# Designing a minibinder for an integrase SAM-like domain

A glycine in the first turn of a helix offers no side chain, only backbone, just past a loop bearing arginine and lysine. How should a binder meet such a surface? This one belongs to an integrase SAM-like N-terminal domain-containing protein from Oscillospiraceae.

The target sequence, possibly one domain of that protein: MAIPELQEEFAQYLTANYNYSHPRHMASEVFYSYRHDIGIPFEEIFRSDTSMEHAKELLIQYFERIGRKSPKGHAQVHYNDWIRFKEFLEHKSSR

The starting binder, a helical protein of 76 residues: MIRAFIEALKSASDDELDDVMDEFAEDFMSEFPDPKFEEFGRFLIDYHEFLSSKLDNYEVKQAIIKALEAFEEALQ

The predicted pose of the binder on its target:
């Protein structure tokens, strides 16, 4: 399935299951934010809980390197988005 | 946890602001995975960075404390 179609499905999942104010923006962040800045493939992030923890650590290091305020907080934002996307993938594969 | 965050900010020197924010921001986001808490946590992280480009650390600290107090009040 193409990335734009998967992104739309994820946005619909978020809308149906949660009360986020901006589910389309949240969905777009998963596909386009920071994965290229930490040197691992997008699909590798979601392989396991351990893979997501490792990706979060790399993202913390990236934010520290570029001087963002609250590097751990910024990384946690993306980690929470990754958790929701992994839930979506599991939900999608069970159907 | 909001109260603990507020008290830590009040106790911190102005030079300690960034460390206190980073310590609590990660914990705040991970302990309150509710969309309301997640979205407020995202706001605070962005607000801290935005204000830091405009204001000194004392002013930033006071603004963050006021935002946290308003959020705490709104929950009660």
């Amino acid at each position: 399935m193409a990335i734009p179609e998967l992104q739309e499905e994820f946005a619909q999942y978020l809308t149906a299951n949660y009360n986020y104010s901006h589910p389309r923006h949240m969905a777009s962040e998963v596909f386009y934010s920071y994965r290229h800045d930490i040197g691992i493939p997008f699909e590798e992030i979601f392989r396991s809980d351990t893979s997501m923890e490792h990706a979060k650590e790399l993202l913390i290091q990236y934010f520290e390197r570029i001087g963002r305020k609250s590097p751990k907080g910024h990384a946690q934002v993306h980690y929470n988005d990754w958790i929701r996307f992994k839930e979506f993938l599991e939900h999608k594969s069970s159907r | 946890m909001i109260r603990a965050f507020i008290e830590a900010l009040k106790s911190a020197s102005d030079d300690e602001l960034d460390d206190v924010m980073d310590e609590f921001a990660e914990d705040f986001m991970s302990e309150f995975p509710d969309p309301k808490f997640e979205e407020f946590g995202r706001f605070l992280i962005d607000y801290h960075e935005f204000l830091s480009s405009k204001l000194d650390n004392y002013e930033v600290k006071q603004a963050i404390i006021k935002a946290l107090e308003a959020f705490e009040e709104a929950l009660q």

Every structure and outcome here is computed, not measured. Each round alters the best binder so far, called the reference, and is compared with it.

## Round 1: A25Q and P33F

Is this binder improved by A25Q and P33F? It appears not; predicted binding hardly moves, and the starting design remains the reference.

On binder helix 2, Ala25 only grazes the target's Gly73, whereas glutamine hydrogen-bonds to Ser70. In the following loop, phenylalanine trades Pro33's backbone hydrogen bond to target Arg84 for packing against Asn80, Ile83 and Arg84. New contacts need not bring a net gain.

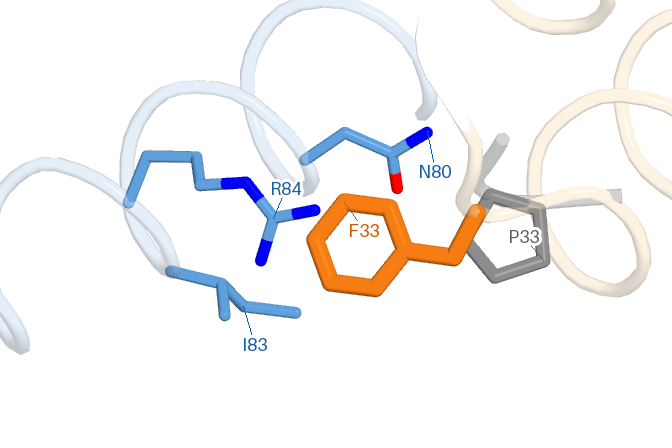
P33F beside target Asn80, Ile83 and Arg84, with the old side chain gray, the new one orange and the target's residues blue. In every panel, a dashed line is a polar contact in that particular model; the text counts only contacts that most of the models share.

## Round 2: D18T, D22E and R42K

Can you say whether the binder attaches better after D18T, D22E and R42K? It is predicted to attach less well, so the reference stands.

Binder Asp18 normally forms a salt bridge with target Lys69, Asp22 hydrogen-bonds to the backbone of Lys72 and Gly73, and Arg42 pairs with Glu29 and Asp81. The variant has no reliable pose, so we cannot trace the loss to any one change.

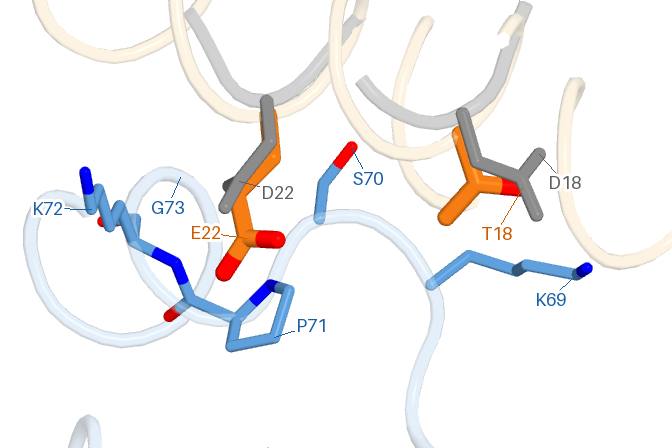
D22E and D18T, laid onto the earlier design's pose, beside target Lys69 through Gly73.

## Round 3: M29L and I45V

Does the M29L, I45V variant enhance binding? Yes, by prediction, and it becomes the reference.

Binder Leu29 keeps methionine's packing on target Gln76 and Val77, adding Gly73 and a backbone hydrogen bond to Asn80. On helix 3, Val45 keeps isoleucine's contacts with Gly73 and His74 and adds Ser70. These compact hydrophobic side chains may seat the helices more snugly, though we cannot divide the credit.

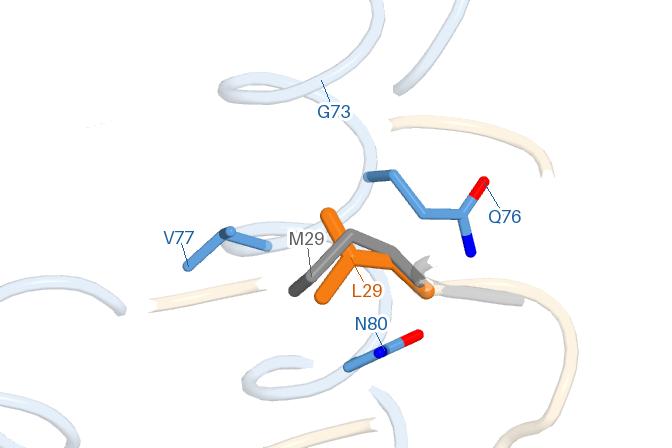
M29L beside target Gly73, Gln76, Val77 and Asn80.

## Round 4: E26A, F43E and I64L

Do E26A, F43E and I64L improve binding? No, they are roughly neutral in the model and are set aside.

Binder Glu26 forms a salt bridge with target Lys56 and rests against Lys72 and Gln76; alanine retains only Lys72. Binder positions 43 and 64 make no lasting target contact before or after.

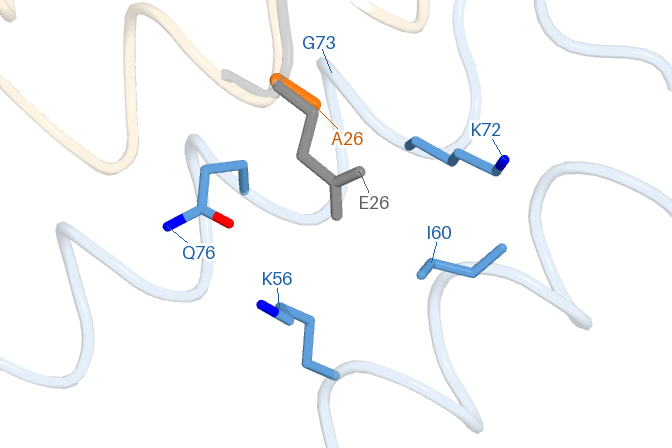
E26A beside target Lys56, Lys72 and Gln76.

## Round 5: E26A

Is the binder improved by E26A alone? It appears not; computed binding is about the same, and Glu26 stays.

Again the bridge to target Lys56 disappears, now with no other change to mask a cost. It probably contributes little, as is common when water competes for charged groups.

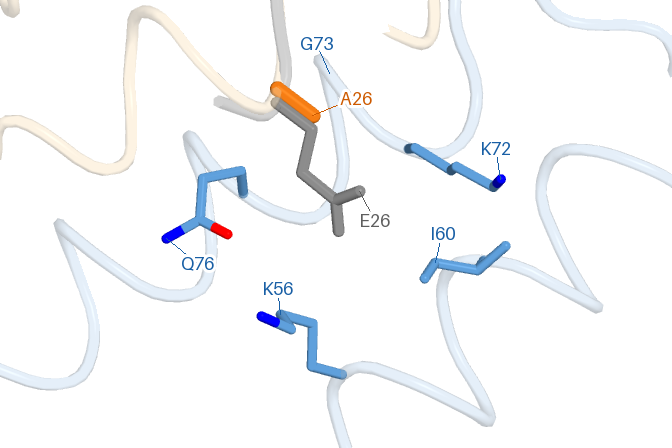
E26A with target Lys56, Ile60, Lys72 and Gln76.

## Round 6: L29M and E38D

Would you expect tighter attachment after L29M and E38D? The prediction is about as before, and neither is kept.

Methionine at binder position 29 reproduces leucine's contacts, so leucine may not be essential. On helix 3, Glu38 hydrogen-bonds to target Tyr20, while the shorter aspartate packs against Tyr20 and bonds to Asn80 instead.

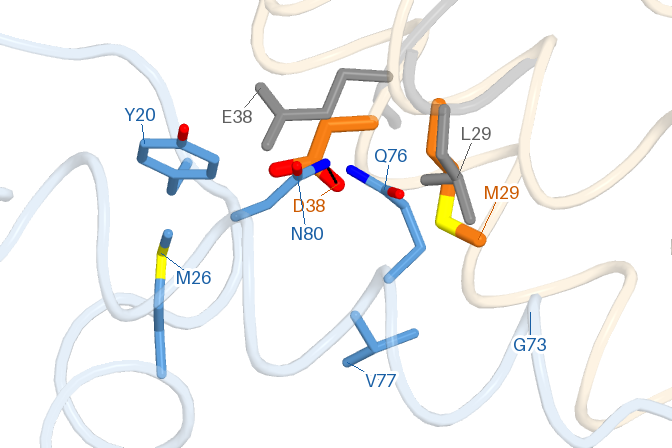
L29M and E38D beside target Tyr20, Gln76, Val77 and Asn80.

## Round 7: L17F and P33R

Does the L17F, P33R variant enhance binding? Yes, the model favors it, and both changes enter the reference.

Binder Pro33 now only brushes target Arg84. Arginine hydrogen-bonds to Asn80, lays its long stem against Ile83 and bonds to Arg84 through its own backbone. That blend of polar and nonpolar contact plausibly helps, although Phe17, with no steady target contact, could act within the binder.

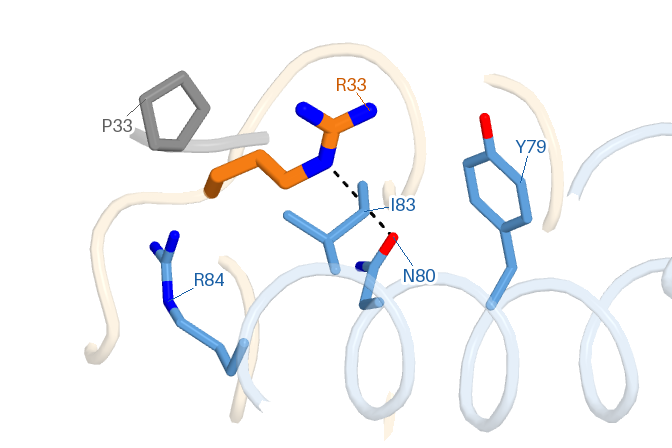
P33R beside target Tyr79, Asn80, Ile83 and Arg84.

## Round 8: E59I

Does E59I improve binding? No, it is predicted to be roughly neutral, and the reference holds.

Position 59 lies on binder helix 4, where neither glutamate nor isoleucine engages the target.

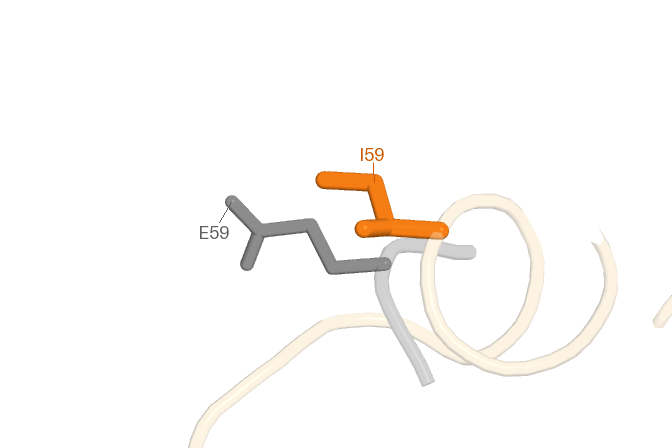
E59I, with no target residue close enough to be drawn.

## Round 9: E39H and V45L

Is the binder improved by E39H and V45L? It appears not; modelled binding worsens, and both are dropped.

Binder Glu39 rests on target Tyr20 and hydrogen-bonds to both the side chain and backbone of Ser21, which histidine scarcely reaches. Leu45 preserves valine's packing on Gly73 and His74. The lost bonds are the likelier cause, though leucine's shape may matter too.

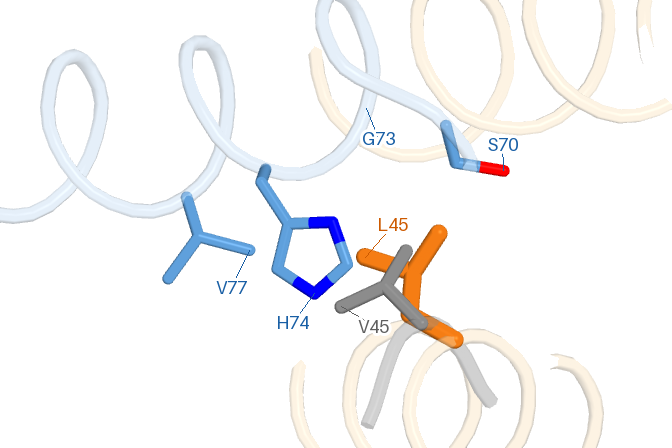
V45L beside target Ser70, Gly73, His74 and Val77.

## Round 10: D22W

Would you say the binder attaches better after D22W? No, it is predicted to attach far less well, and Asp22 stays.

Binder Asp22 nestles against target Ser70, Pro71 and Lys72, hydrogen-bonding to the backbone of Lys72 and Gly73. A helix's first turn has unpaired backbone NH groups, natural partners for a carboxylate. Tryptophan touches Ser70 and Gly73 but loses those bonds, apparently removing a cap from the target's helix.

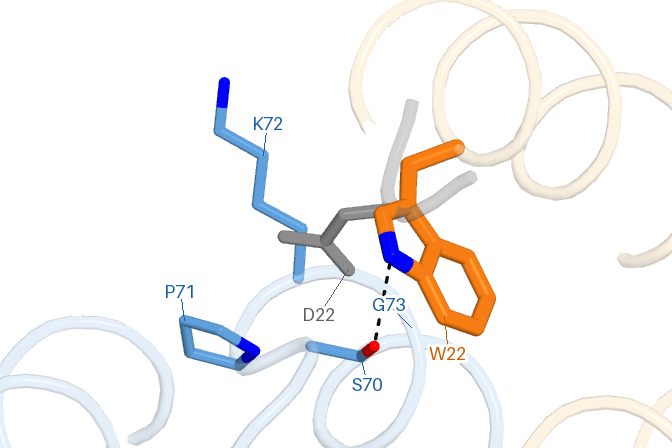
D22W beside target Ser70, Pro71, Lys72 and Gly73.

## Round 11: D22G

Does the D22G variant enhance binding? No, it reduces predicted binding, and the reference is unchanged.

Glycine also forfeits the backbone bonds, and only skims target Ser70 and Lys72. Since it cannot crowd anything, aspartate itself seems to contribute. Tryptophan's larger penalty may reflect bulk on top of the missing cap.

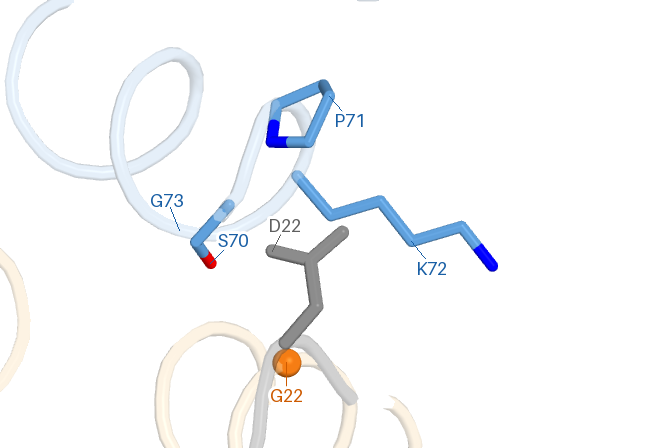
D22G beside target Ser70, Pro71, Lys72 and Gly73.

## Round 12: E26L and V45A

Do E26L and V45A improve binding? No, computed binding is worse, so neither is kept.

Binder Leu26 loses the bridge to target Lys56 but packs on Lys72 and Gln76. Ala45 keeps His74 and loses Gly73. Because that bridge seemed dispensable earlier, thinner packing at position 45 is a reasonable suspect, though leucine could carry its own cost.

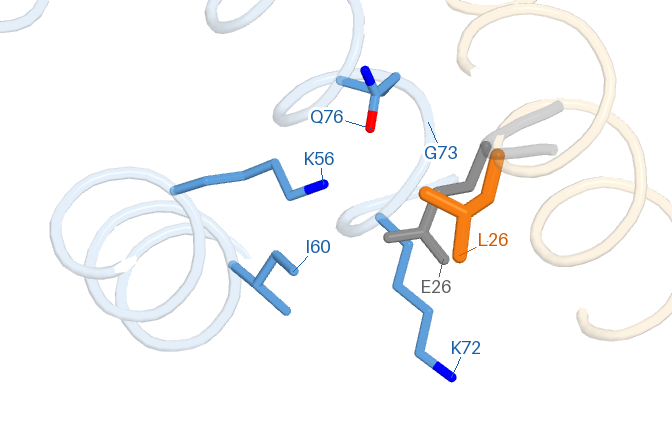
E26L beside target Lys56, Lys72 and Gln76.

## Round 13: D22W and R33Q

Is the binder improved by D22W with R33Q? It appears not; predicted binding worsens sharply, and the reference stands.

Binder Trp22 touches only target Gly73, without aspartate's bonds. Gln33 gives up arginine's hold on Asn80 and Ile83 and merely grazes Arg84. D22W alone is already very costly in the model, so we learn little about glutamine.

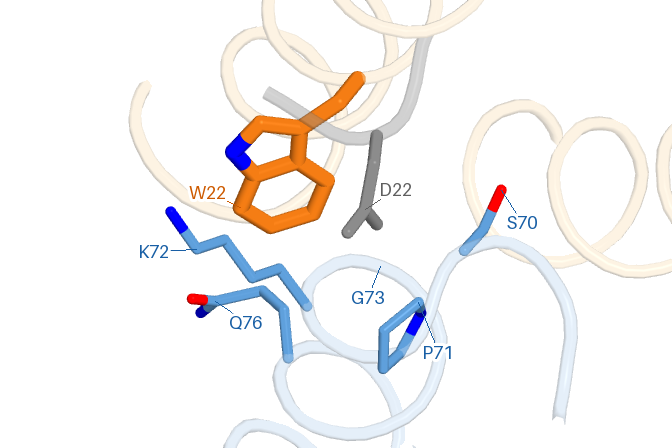
D22W with target Ser70 through Gly73, and Gln76.

## Round 14: S30K, E38Q and D46E

Can you tell whether the binder attaches better after S30K, E38Q and D46E? It does, by prediction, and this is the new reference.

Binder Lys30 keeps serine's packing on target Gln76 but brings positive charge near Lys56. Gln38 holds Tyr20 while losing glutamate's contacts with Asn80. Glu46 gives up aspartate's hydrogen bond to His74. These contacts do not explain the gain.

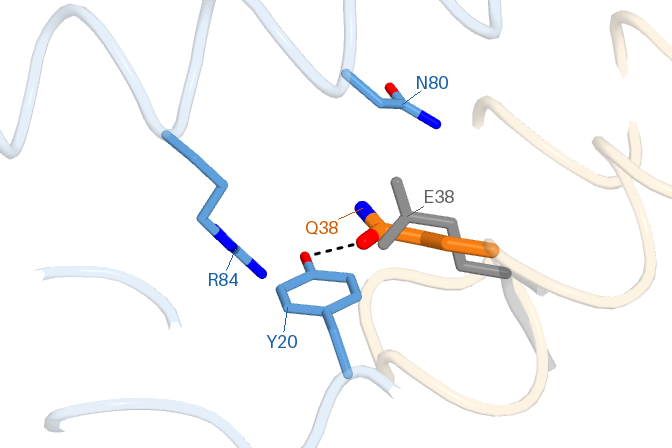
E38Q beside target Tyr20, Asn80 and Arg84.

## Round 15: E26A, Q38E and F50Y

Does the E26A, Q38E, F50Y variant enhance binding? No, modelled binding is essentially unaltered, and we keep the reference.

Binder Ala26 again loses the bridge to target Lys56, while Glu38 keeps Tyr20 and regains Asn80. Position 50 has no steady target contact either way. Glutamine at 38 therefore seems unlikely to explain the previous gain alone.

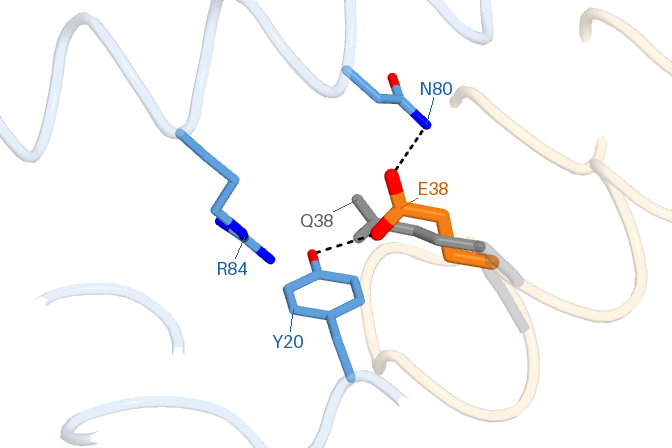
Q38E beside target Tyr20, Asn80 and Arg84.

## Round 16: D22S, E26D and V45R

Do D22S, E26D and V45R improve binding? No, they make predicted binding far worse and are discarded.

The binder gives up its capping aspartate, shortens the acid facing target Lys56, and puts a long, charged side chain where valine meets Ser70, Gly73 and His74. A lost cap and crowding are plausible causes, but no dependable pose emerges to check them.

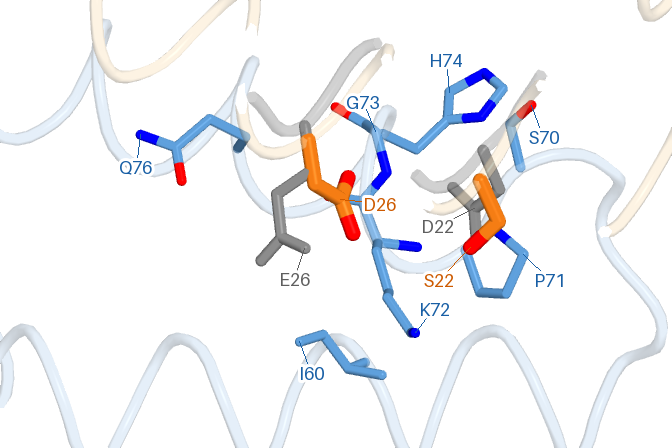
D22S and E26D, laid onto the earlier design's pose, beside target Ser70 through His74, and Gln76.

## Round 17: A25L

Is the binder improved by A25L? It appears so; predicted binding strengthens, and Leu25 joins the reference.

Where binder Ala25 hardly reaches target Gly73, leucine packs against it, probably filling the space that glycine leaves open. Binder Arg33 and Gln38 also gain packing on Asn80, although Val45 slips off Ser70 and Gly73. Here a single change earns the credit.

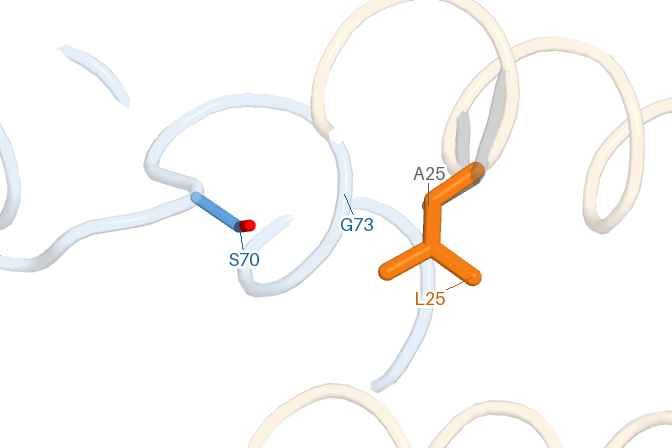
A25L beside target Ser70 and Gly73.

## Round 18: E26A, E31N and Q38E

Would you expect better attachment after E26A, E31N and Q38E? The model says it attaches less well, so the reference stays.

Binder Ala26 loses the bridge to target Lys56. Glu38 still bonds to Tyr20 and Asn80, but loses glutamine's bond to the Asn80 backbone, and binder Arg33 stops bonding to Asn80 too. Position 31 makes no steady target contact. E26A and Q38E were tolerated in round 15, so either the Leu25 setting or asparagine's weaker helix preference may matter.

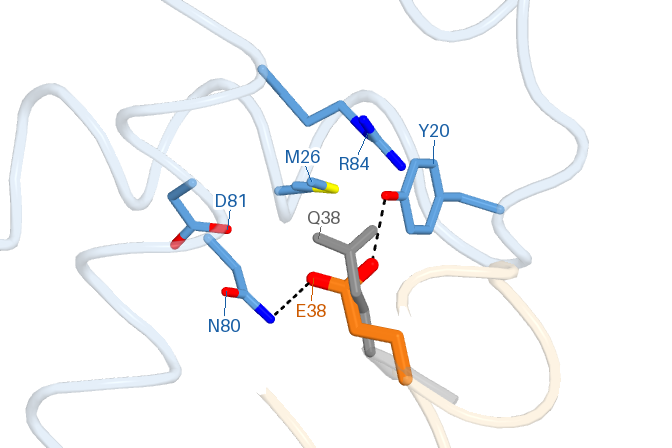
Q38E with target Tyr20, Met26, Asn80, Asp81 and Arg84.

## What does this target want?

The best design comes from round 17 and carries L17F, A25L, M29L, S30K, P33R, E38Q, I45V and D46E. It is predicted to bind far better than the starting binder, with a confidently modelled interface.

Its sequence: MIRAFIEALKSASDDEFDDVMDEFLEDFLKEFRDPKFQEFGRFLVEYHEFLSSKLDNYEVKQAIIKALEAFEEALQ

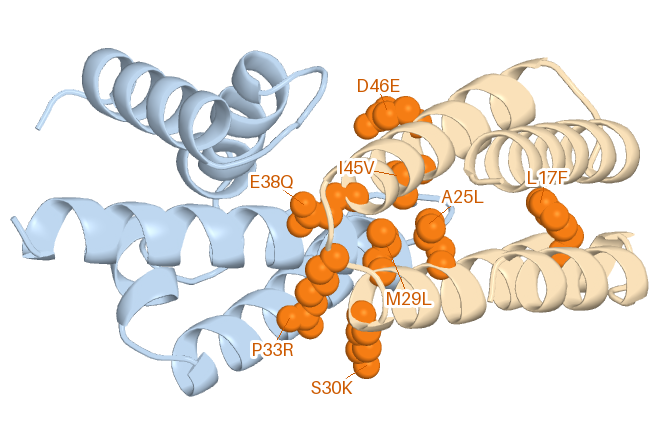
The final complex, with the target pale blue, the binder pale orange and side chains that differ from the start as orange spheres.

Most clearly, the predictions favor aspartate at binder position 22, capping the target helix at Lys72 and Gly73. Beside it they favor moderate hydrophobic side chains: leucine at 25 over Gly73, leucine or methionine at 29 against Gln76 and Val77, and probably valine at 45 against His74.

Around this center, the favored designs use polar side chains, though the evidence comes from combined changes. Binder Arg33 reaches target Asn80 and Ile83, Gln38 bonds to Tyr20, and Glu39 meets the backbone of Ser21 and His22. Binder Arg42 pairs with Asp81, and Asp18 with Lys69.

The predictions argue against replacing Asp22, especially with something bulky, and more tentatively against histidine at 39 or alanine, leucine or arginine at 45. They give little reason to prize the salt bridge to target Lys56, or to count a new contact as a gain by itself.